# Substitutions in a minibinder against a CRM domain-containing protein

The target was a CRM domain-containing protein from Gammaproteobacteria.

Target sequence: MPLSTQDIKRLRRIGHHLKPVLIFGDKGLSDNFVEELNLRLEDHELIKVKVNAETRDERAAIVQALTEKGSAELIQRIGNIALLYRPAQQPNAKLSNILRYQNA

Starting binder sequence: MEELVKMFLNREGLREYVEENGGKLDYIDDVLKKYSDEELKEGIKAAISNYPAFGESDLEVMENGTDSQKVDIIEIVAYYMRFQLEEEEQ

In silico complex, binder last:
């Protein structure tokens, strides 16, 4: 389902308050990292990932890979922080940042 | 923090640095246009203190990081100062 401009604005407002749940770093884009990425997206639907890279080209490639591996939409990128969105198959009201922070 | 403040107070020098290193200027321009020098100092402090996106490693980047990494931090700080500006103007 395509995101409207209003949907994107709402997701960004919720995102303001989120702490990064994943930090991409020295171990690279391992199978374990990708597995955790997908678990976090299913649990929370909207997450921040901090992407540590030495260059902007490297960071851009990593962010692109994260969207692909997570089947997620990039909602916002500010500096080395990427805000990623994937609606859960089975949303959980206790874990979903969408359901917990609808009025943010 | 001292390095961030110095860079933002340099205003046009900051803009050139960000442009030269591939950064975005939209939030930076908004903040530089609106904030006085004293407001920049307080705004940077608030952005770092109030938003959980920052850790001590991010501040270390301003001393030891590459230009690209520094621009990333500058963009984040400007973004959160711009967000605070919206909240204050409501």
């Amino acid at each position: 389902m395509p995101l409207s401009t209003q949907d994107i604005k709402r997701l960004r407002r919720i995102g303001h308050h989120l702490k990064p749940v994943l930090i991409f770093g020295d171990k690279g884009l391992s199978d374990n990292f990708v597995e955790e990425l997908n678990l976090r997206l299913e649990d929370h639907e909207l997450i921040k990932v901090k992407v540590n890279a030495e260059t902007r080209d490297e960071r851009a490639a990593i962010v692109q890979a994260l969207t692909e591996k997570g089947s997620a939409e990039l909602i916002q990128r500010i500096g080395n922080i990427a805000l990623l969105y994937r609606p859960a198959q089975q949303p959980n009201a206790k874990l979903s940042n969408i359901l917990r922070y609808q009025n943010a | 923090m001292e390095e961030l403040v110095k860079m933002f107070l340099n205003r046009e020098g900051l803009r050139e640095y960000v442009e030269e290193n591939g950064g975005k200027l939209d939030y930076i321009d908004d903040v530089l246009k609106k904030y006085s020098d004293e407001e920049l100092k307080e705004g940077i402090k608030a952005a770092i203190s109030n938003y959980p996106a920052f850790g001590e490693s991010d501040l270390e980047v301003m001393e030891n990081g590459t230009d690209s990494q520094k621009v990333d931090i500058i963009e984040i700080v400007a973004y959160y100062m711009r967000f605070q500006l919206e909240e204050e103007e409501q």

All structures and binding outcomes described here were computed, and none is an experimental measurement.

## 1. Gln69Ala and Asp72Phe

With Gln69Ala and Asp72Phe in helix 6, the binder was predicted to fall far short of the starting design, which remained the running best. Gln69 had hydrogen-bonded to the backbone of target Ala53, while Asp72 had formed salt bridges with target Arg56 and Arg59 and rested against Gly79 and Asn80. The mutant could not be placed reliably on the target. Removing both polar groups probably undid an anchor, although their individual effects were not separated.

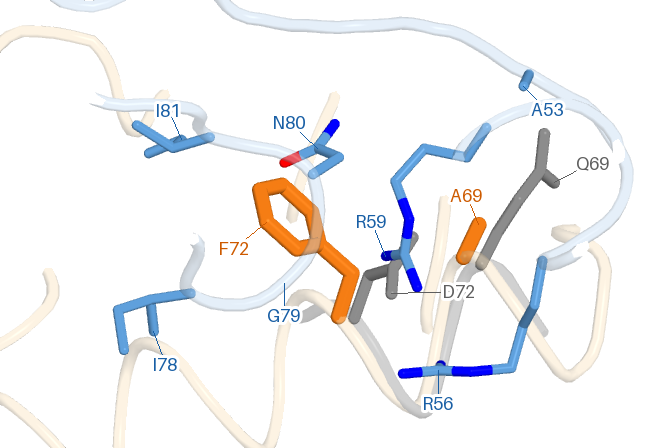
Asp72Phe and Gln69Ala overlaid on the earlier pose, with old side chains gray, new ones orange, and target residues including Ala53, Arg56 and Arg59 blue. Only one of the repeated predictions is pictured each time, with dashes for its possible hydrogen bonds; some don't hold up in repeat predictions, and the text doesn't count them.

## 2. Ser68Asp and Phe83Val

Per the model, Ser68Asp and Phe83Val, both in helix 6, probably boosted affinity for the target. Asp68 kept the serine's hydrogen bond to the backbone of target Arg56, added a salt bridge to its side chain, and packed against Thr55 and Arg56. Val83 touched target His16, as the phenylalanine had.

Elsewhere, binder Asp72 and Glu75 lost their salt bridges to Arg56, binder Glu87 gained a hydrogen bond to target His17, and binder Ala53 and Gln69 met target Pro20 and Glu54, respectively. The new charge pair plausibly helped, but neither substitution was tested alone. Both were carried forward.

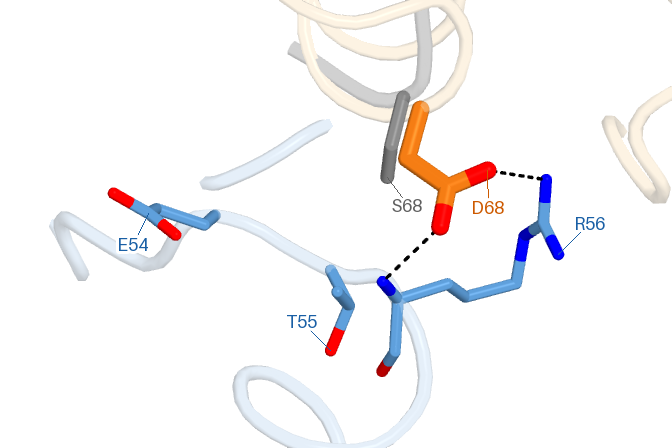
Ser68Asp beside target Glu54, Thr55 and Arg56.

## 3. Glu86Asn

Predicted binding after Glu86Asn was on par with that of the running best, which was retained. This helix 6 glutamate had only grazed target His16, and the asparagine made no lasting contact, suggesting a peripheral position. Neighbouring binder Glu87 lost its hydrogen bond to target His17 without evident cost.

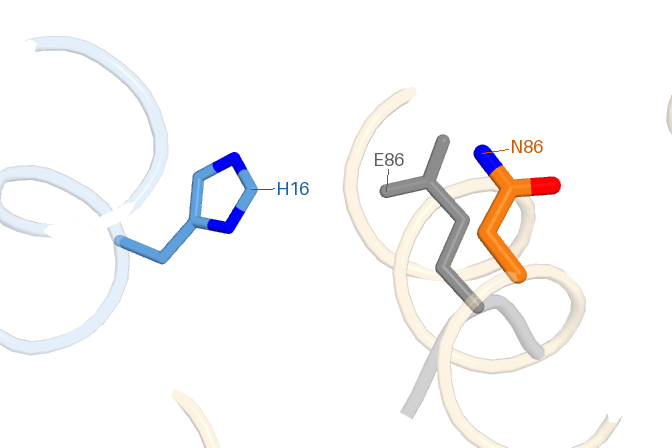
Glu86Asn near target His16.

## 4. Tyr79Lys and Glu87Tyr

Carrying Tyr79Lys and Glu87Tyr in helix 6, the modelled complex appeared far less stable than the running best, and both were discarded. Tyr79 had hydrogen-bonded to target His16 and lain against His16, Gln76 and Ile78, while Glu87 had hydrogen-bonded to target His17. No dependable binding arrangement emerged. A flexible, charged lysine may have replaced the ring poorly, though Glu87Tyr could also have contributed.

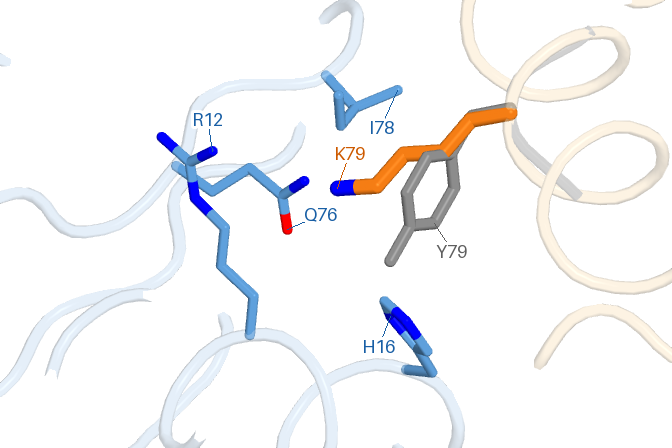
Tyr79Lys overlaid on the earlier pose, with target Arg12, His16, Gln76 and Ile78.

## 5. Asp68Glu and Ile76Phe

Versus the running best, the helix 6 mutant with Asp68Glu and Ile76Phe was predicted to be the weaker binder. Glu68 still touched target Arg56 and bonded to its backbone, but lost the salt bridge and the Thr55 contact. Ile76 had fitted against target Ile78, Gly79 and Ile81, whereas Phe76 reached only Ile81. Binder Asp72 and Glu75 also lost contacts with target Asn80 and Gly79, respectively. Either larger side chain may have disturbed the fit, and neither was kept.

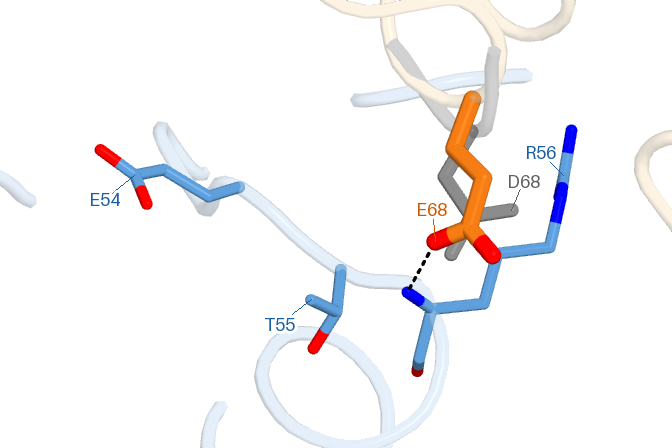
Asp68Glu beside target Glu54, Thr55 and Arg56.

## 6. Gln69Leu

With Gln69Leu in helix 6, the binder was predicted to underperform the running best by a wide margin, and the mutant was dropped. Leucine preserved packing against target Glu54, but its side chain could not hydrogen-bond to the backbone of target Ala53. Binder Thr66 also lost its bond to the Glu54 backbone, and Asp68 its contact with target Thr55. The glutamine amide thus seemed to hold this stretch of the binder against the target loop.

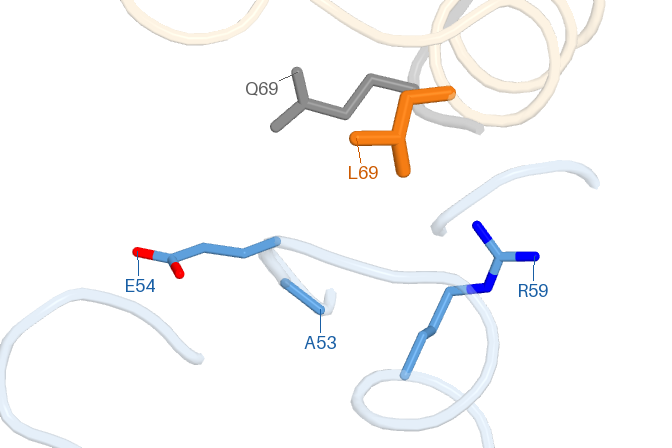
Gln69Leu with target Ala53, Glu54 and Arg59.

## 7. Gly43Ala

According to the model, Gly43Ala in helix 4 probably raised affinity, and it joined the running best. Neither residue made a persistent contact with the target. Binder Tyr80 gained packing against target His16, while binder Tyr27, Ala53 and Glu75 lost interactions with target Ile78, Pro20 and Arg77, respectively. These shifts did not readily explain the gain. Alanine favors helices more than glycine does, so it may have steadied the binder's fold.

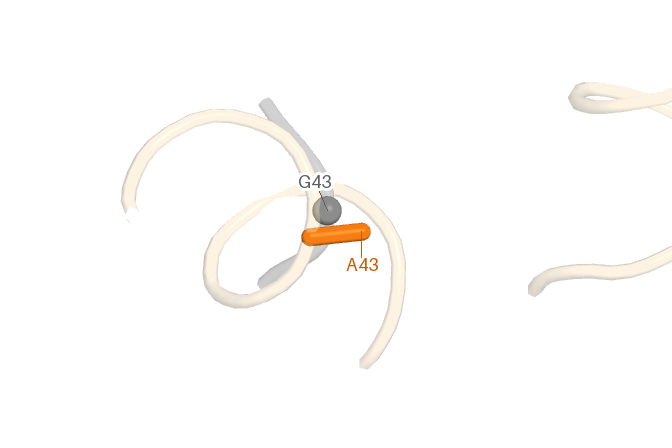
Gly43Ala, with no target residue near enough to be drawn.

## 8. Val61Leu

Computed binding after Val61Leu in helix 5 was worse than that of the running best, so valine stayed. Neither side chain engaged the target consistently, and the contacts offered no explanation. The larger leucine may have perturbed packing within the binder.

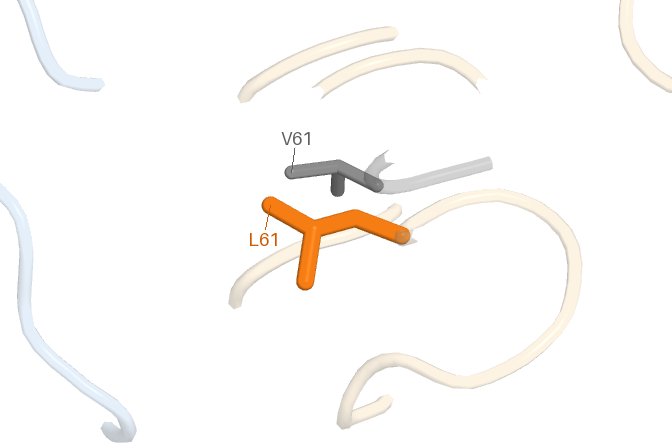
Val61Leu, with no target residue within drawing range.

## 9. Tyr51His and Asp68Lys

With the loop substitution Tyr51His and the helix 6 substitution Asp68Lys, the predicted complex appeared much less stable than the running best. Tyr51 had packed against target His17, but His51 only brushed His16. Lys68 merely skimmed target Glu54 and Arg56, giving up the aspartate's packing and its bond to the Arg56 backbone. Binder Thr66 and Gln69 lost their hydrogen bonds to the target backbone too. Repulsion between lysine and Arg56 was a plausible cause, although the share of Tyr51His was unknown. Both were rejected.

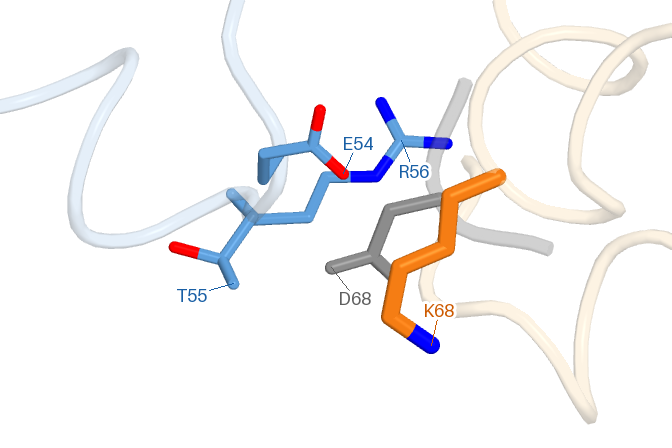
Asp68Lys beside target Glu54, Thr55 and Arg56.

## 10. Ile76Leu

Versus the running best, the Ile76Leu mutant was predicted to be the stronger binder, and it took that design's place. In helix 6, leucine retained contact with target Ile78 and Ile81, though not Gly79. Binder Tyr27 regained its packing against Ile78, and binder Pro52 reached target Leu18. Moving the side-chain branch without adding bulk may have let the binder settle better on this hydrophobic patch.

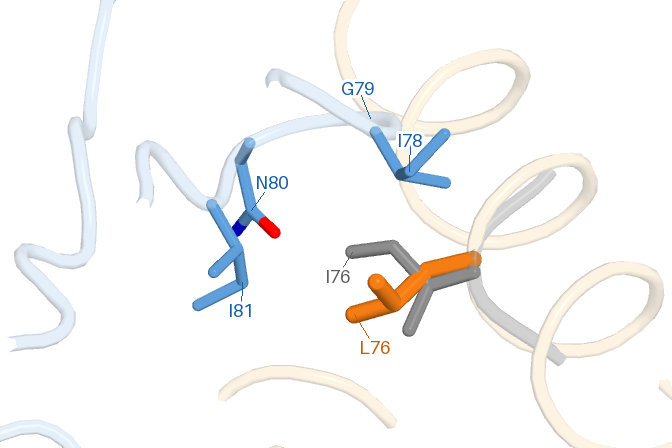
Ile76Leu with target Ile78, Gly79, Asn80 and Ile81.

## 11. Val83Asn

With Val83Asn in helix 6, the modelled binder appeared to trail the running best badly, and valine was retained. Asparagine still touched target His16, but binder Tyr80 no longer did, and binder Pro52 left target Leu18. A restored salt bridge between binder Glu75 and target Arg77 did not compensate. The surface around His16 seemed to prefer a nonpolar partner here, and asparagine's low helix propensity may have added to the penalty.

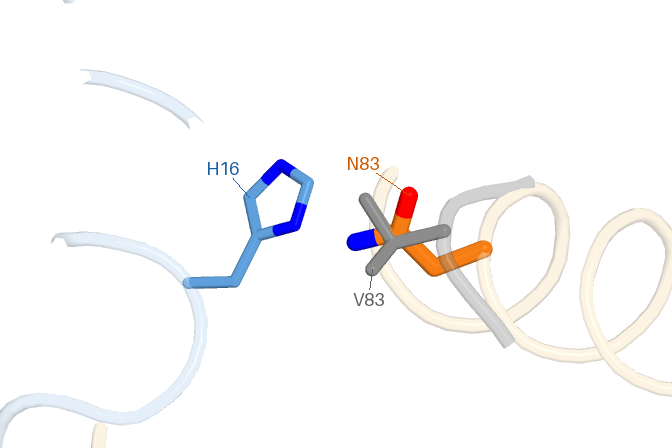
Val83Asn next to target His16.

## 12. Gln69Lys

Per the model, Gln69Lys in helix 6 probably lowered affinity, and it was not adopted. Lysine formed a salt bridge with target Glu54 but surrendered both the packing and the backbone hydrogen bond at target Ala53. Target Arg56 lost its hydrogen bond with binder Asn21 and its salt bridge with Asp68, and binder Tyr27 parted from target Ile78. Together with Gln69Leu, this suggested that the amide's bond to the backbone was worth more than either hydrophobic contact or a new charge pair.

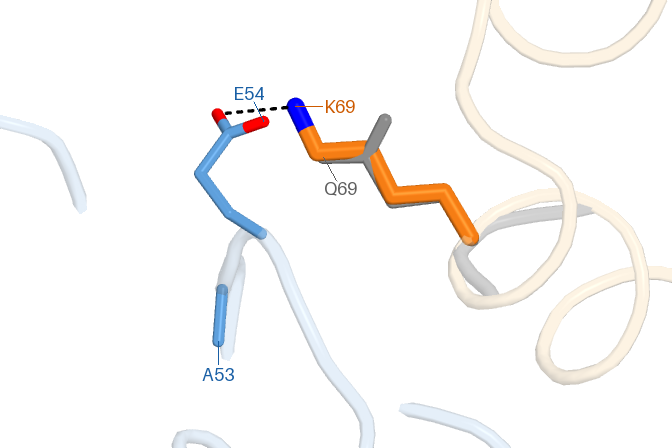
Gln69Lys with target Ala53 and Glu54.

## 13. Tyr79Arg

Predicted binding after Tyr79Arg in helix 6 was far worse than that of the running best, and tyrosine was kept. It had hydrogen-bonded to target His16 and Gln76 while packing against both and against Ile78. With arginine, the binder's position on the target became uncertain. This single substitution echoed the mutant containing Tyr79Lys and implied that the site suited a hydroxyl-bearing ring better than a long, positively charged chain.

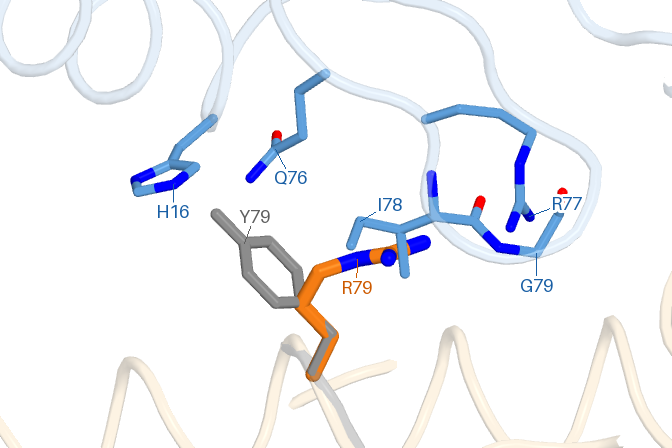
Tyr79Arg overlaid on the earlier pose, with target His16, Gln76, Arg77, Ile78 and Gly79.

## 14. Phe54Ile

Carrying Phe54Ile in a binder loop, the computed complex appeared about as stable as the running best, which was left unchanged. Both side chains made only glancing contact with target Lys50, consistent with a tolerant position. Binder Ala53 gained packing against target Lys48 and Ile81, while binder Pro52 lost its contact with target Leu18.

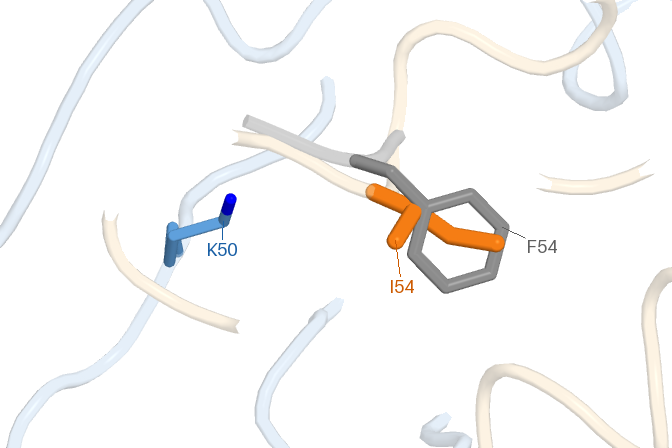
Phe54Ile near target Lys50.

## 15. Glu87Leu

Compared with the running best, the helix 6 mutant Glu87Leu was expected to be the weaker binder and was set aside. Leucine lost the hydrogen bond to target His17 and found no stable partner. Target Arg56 exchanged its bond with binder Asn21 and its salt bridge with Asp68 for a bridge with Glu75, and binder Tyr51 gained contact with target His16. Because the His17 bond had vanished harmlessly with Glu86Asn, its loss alone probably did not explain the decline.

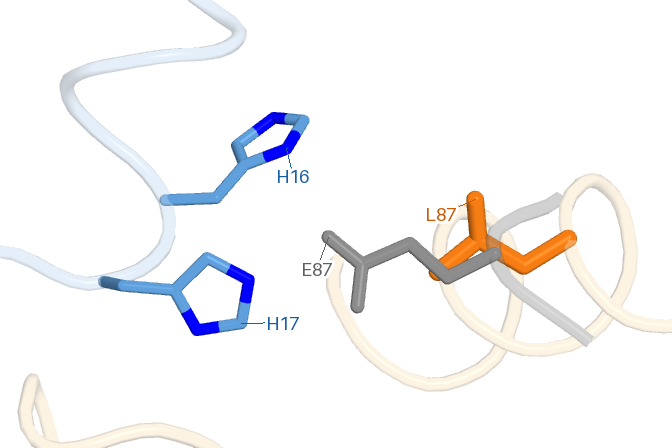
Glu87Leu with target His16 and His17.

## 16. Tyr80Thr

With Tyr80Thr in helix 6, the binder was predicted to bind far more weakly than the running best, so tyrosine remained. It had leaned on target His16 and hydrogen-bonded to target Lys48, whereas threonine sustained neither interaction. Although threonine also carries a hydroxyl, it was presumably too short to span the gap.

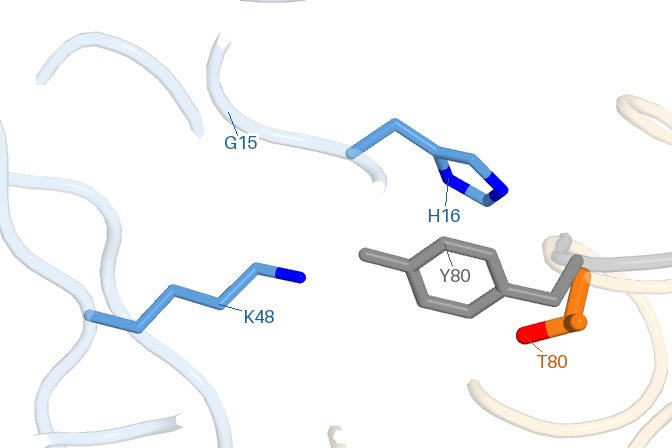
Tyr80Thr with target Gly15, His16 and Lys48.

## 17. Asp58Leu

In the model, Asp58Leu in helix 5 probably reduced affinity sharply, and it was discarded. The salt bridge to target Lys50 disappeared, and leucine established no regular contact in its place. The backbone hydrogen bond between binder Ala53 and Lys50 also broke, although binder Tyr51 gained packing against target His16. The aspartate may have both paired with the lysine and positioned it for the binder loop.

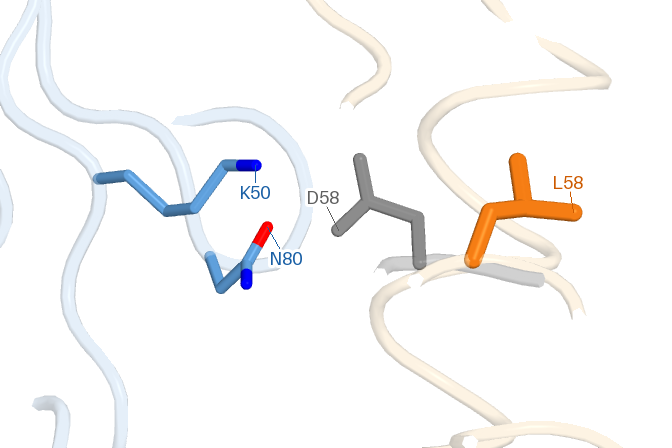
Asp58Leu with target Lys50 and Asn80.

## 18. Asp58Thr and Val71Thr

Modelled binding after Asp58Thr in helix 5 and Val71Thr in helix 6 was worse than that of the running best, and neither was kept. Target Lys50 again lost its salt bridge and its bond with binder Ala53. Thr71 packed against target Arg56, which valine had scarcely reached, and binder Glu75 gained bonds to Arg56 and the target Gly79 backbone. Binder Asp68, however, lost its salt bridge, and Gln69 its packing against target Ala53. The penalty was milder than with Asp58Leu, perhaps because Thr58 was better tolerated or because Thr71 partly compensated.

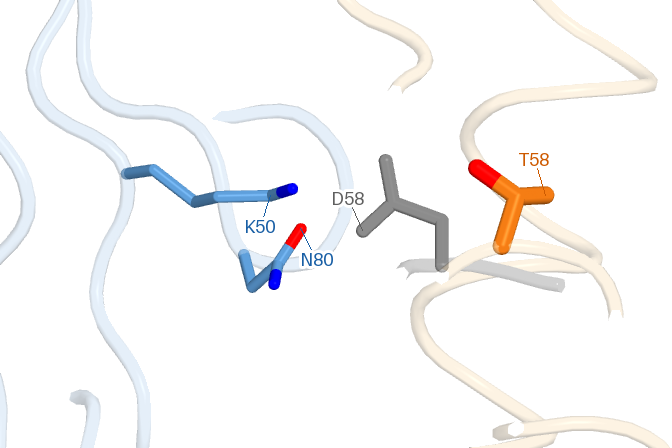
Asp58Thr with target Lys50 and Asn80.

## The final design and the target's preferences

The best design overall was mutant 10, which combined Gly43Ala, Ser68Asp, Ile76Leu and Phe83Val. It was predicted to bind far better than the starting design, with a confidently modelled interface.

Final binder sequence: MEELVKMFLNREGLREYVEENGGKLDYIDDVLKKYSDEELKEAIKAAISNYPAFGESDLEVMENGTDDQKVDIIELVAYYMRVQLEEEEQ

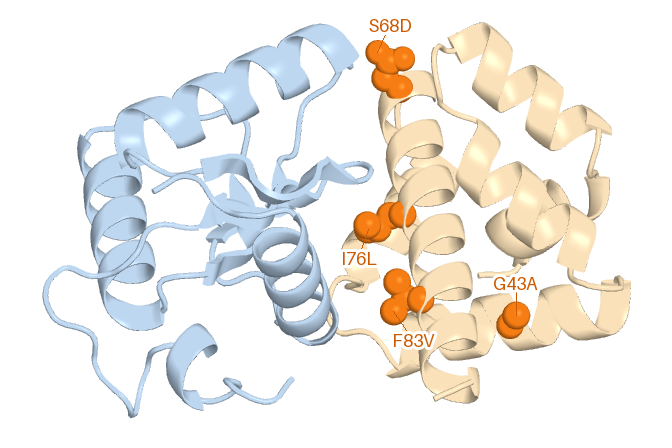
The whole final complex, with the target pale blue, the binder pale orange, and side chains differing from the start as orange spheres.

The predictions favored an interface carried mainly by binder helix 6, with support from helix 5. Basic target residues were best met by short acidic side chains: binder Asp58 at Lys50, Asp68 at Arg56 and Asp72 at Arg59, although positions 68 and 72 were varied only in double mutants. Binder position 69 favored glutamine, whose amide bonded to the backbone of target Ala53. Leucine at 76 suited target Ile78 and Ile81, while tyrosines at 79 and 80, a nonpolar valine at 83 and glutamate at 87 suited the region around target His16 and His17. Away from the interface, alanine was preferred to glycine at 43, and valine to leucine at 61.

The predictions argued against removing the charge at binder position 58, replacing the amide at 69, making 79 cationic, shortening 80, or placing asparagine at 83 or leucine at 87. Less directly, they disfavored a longer or positive residue at 68 and phenylalanine at 72 or 76. Overall, they favored preserving the polar anchors and both tyrosines while making modest adjustments around them.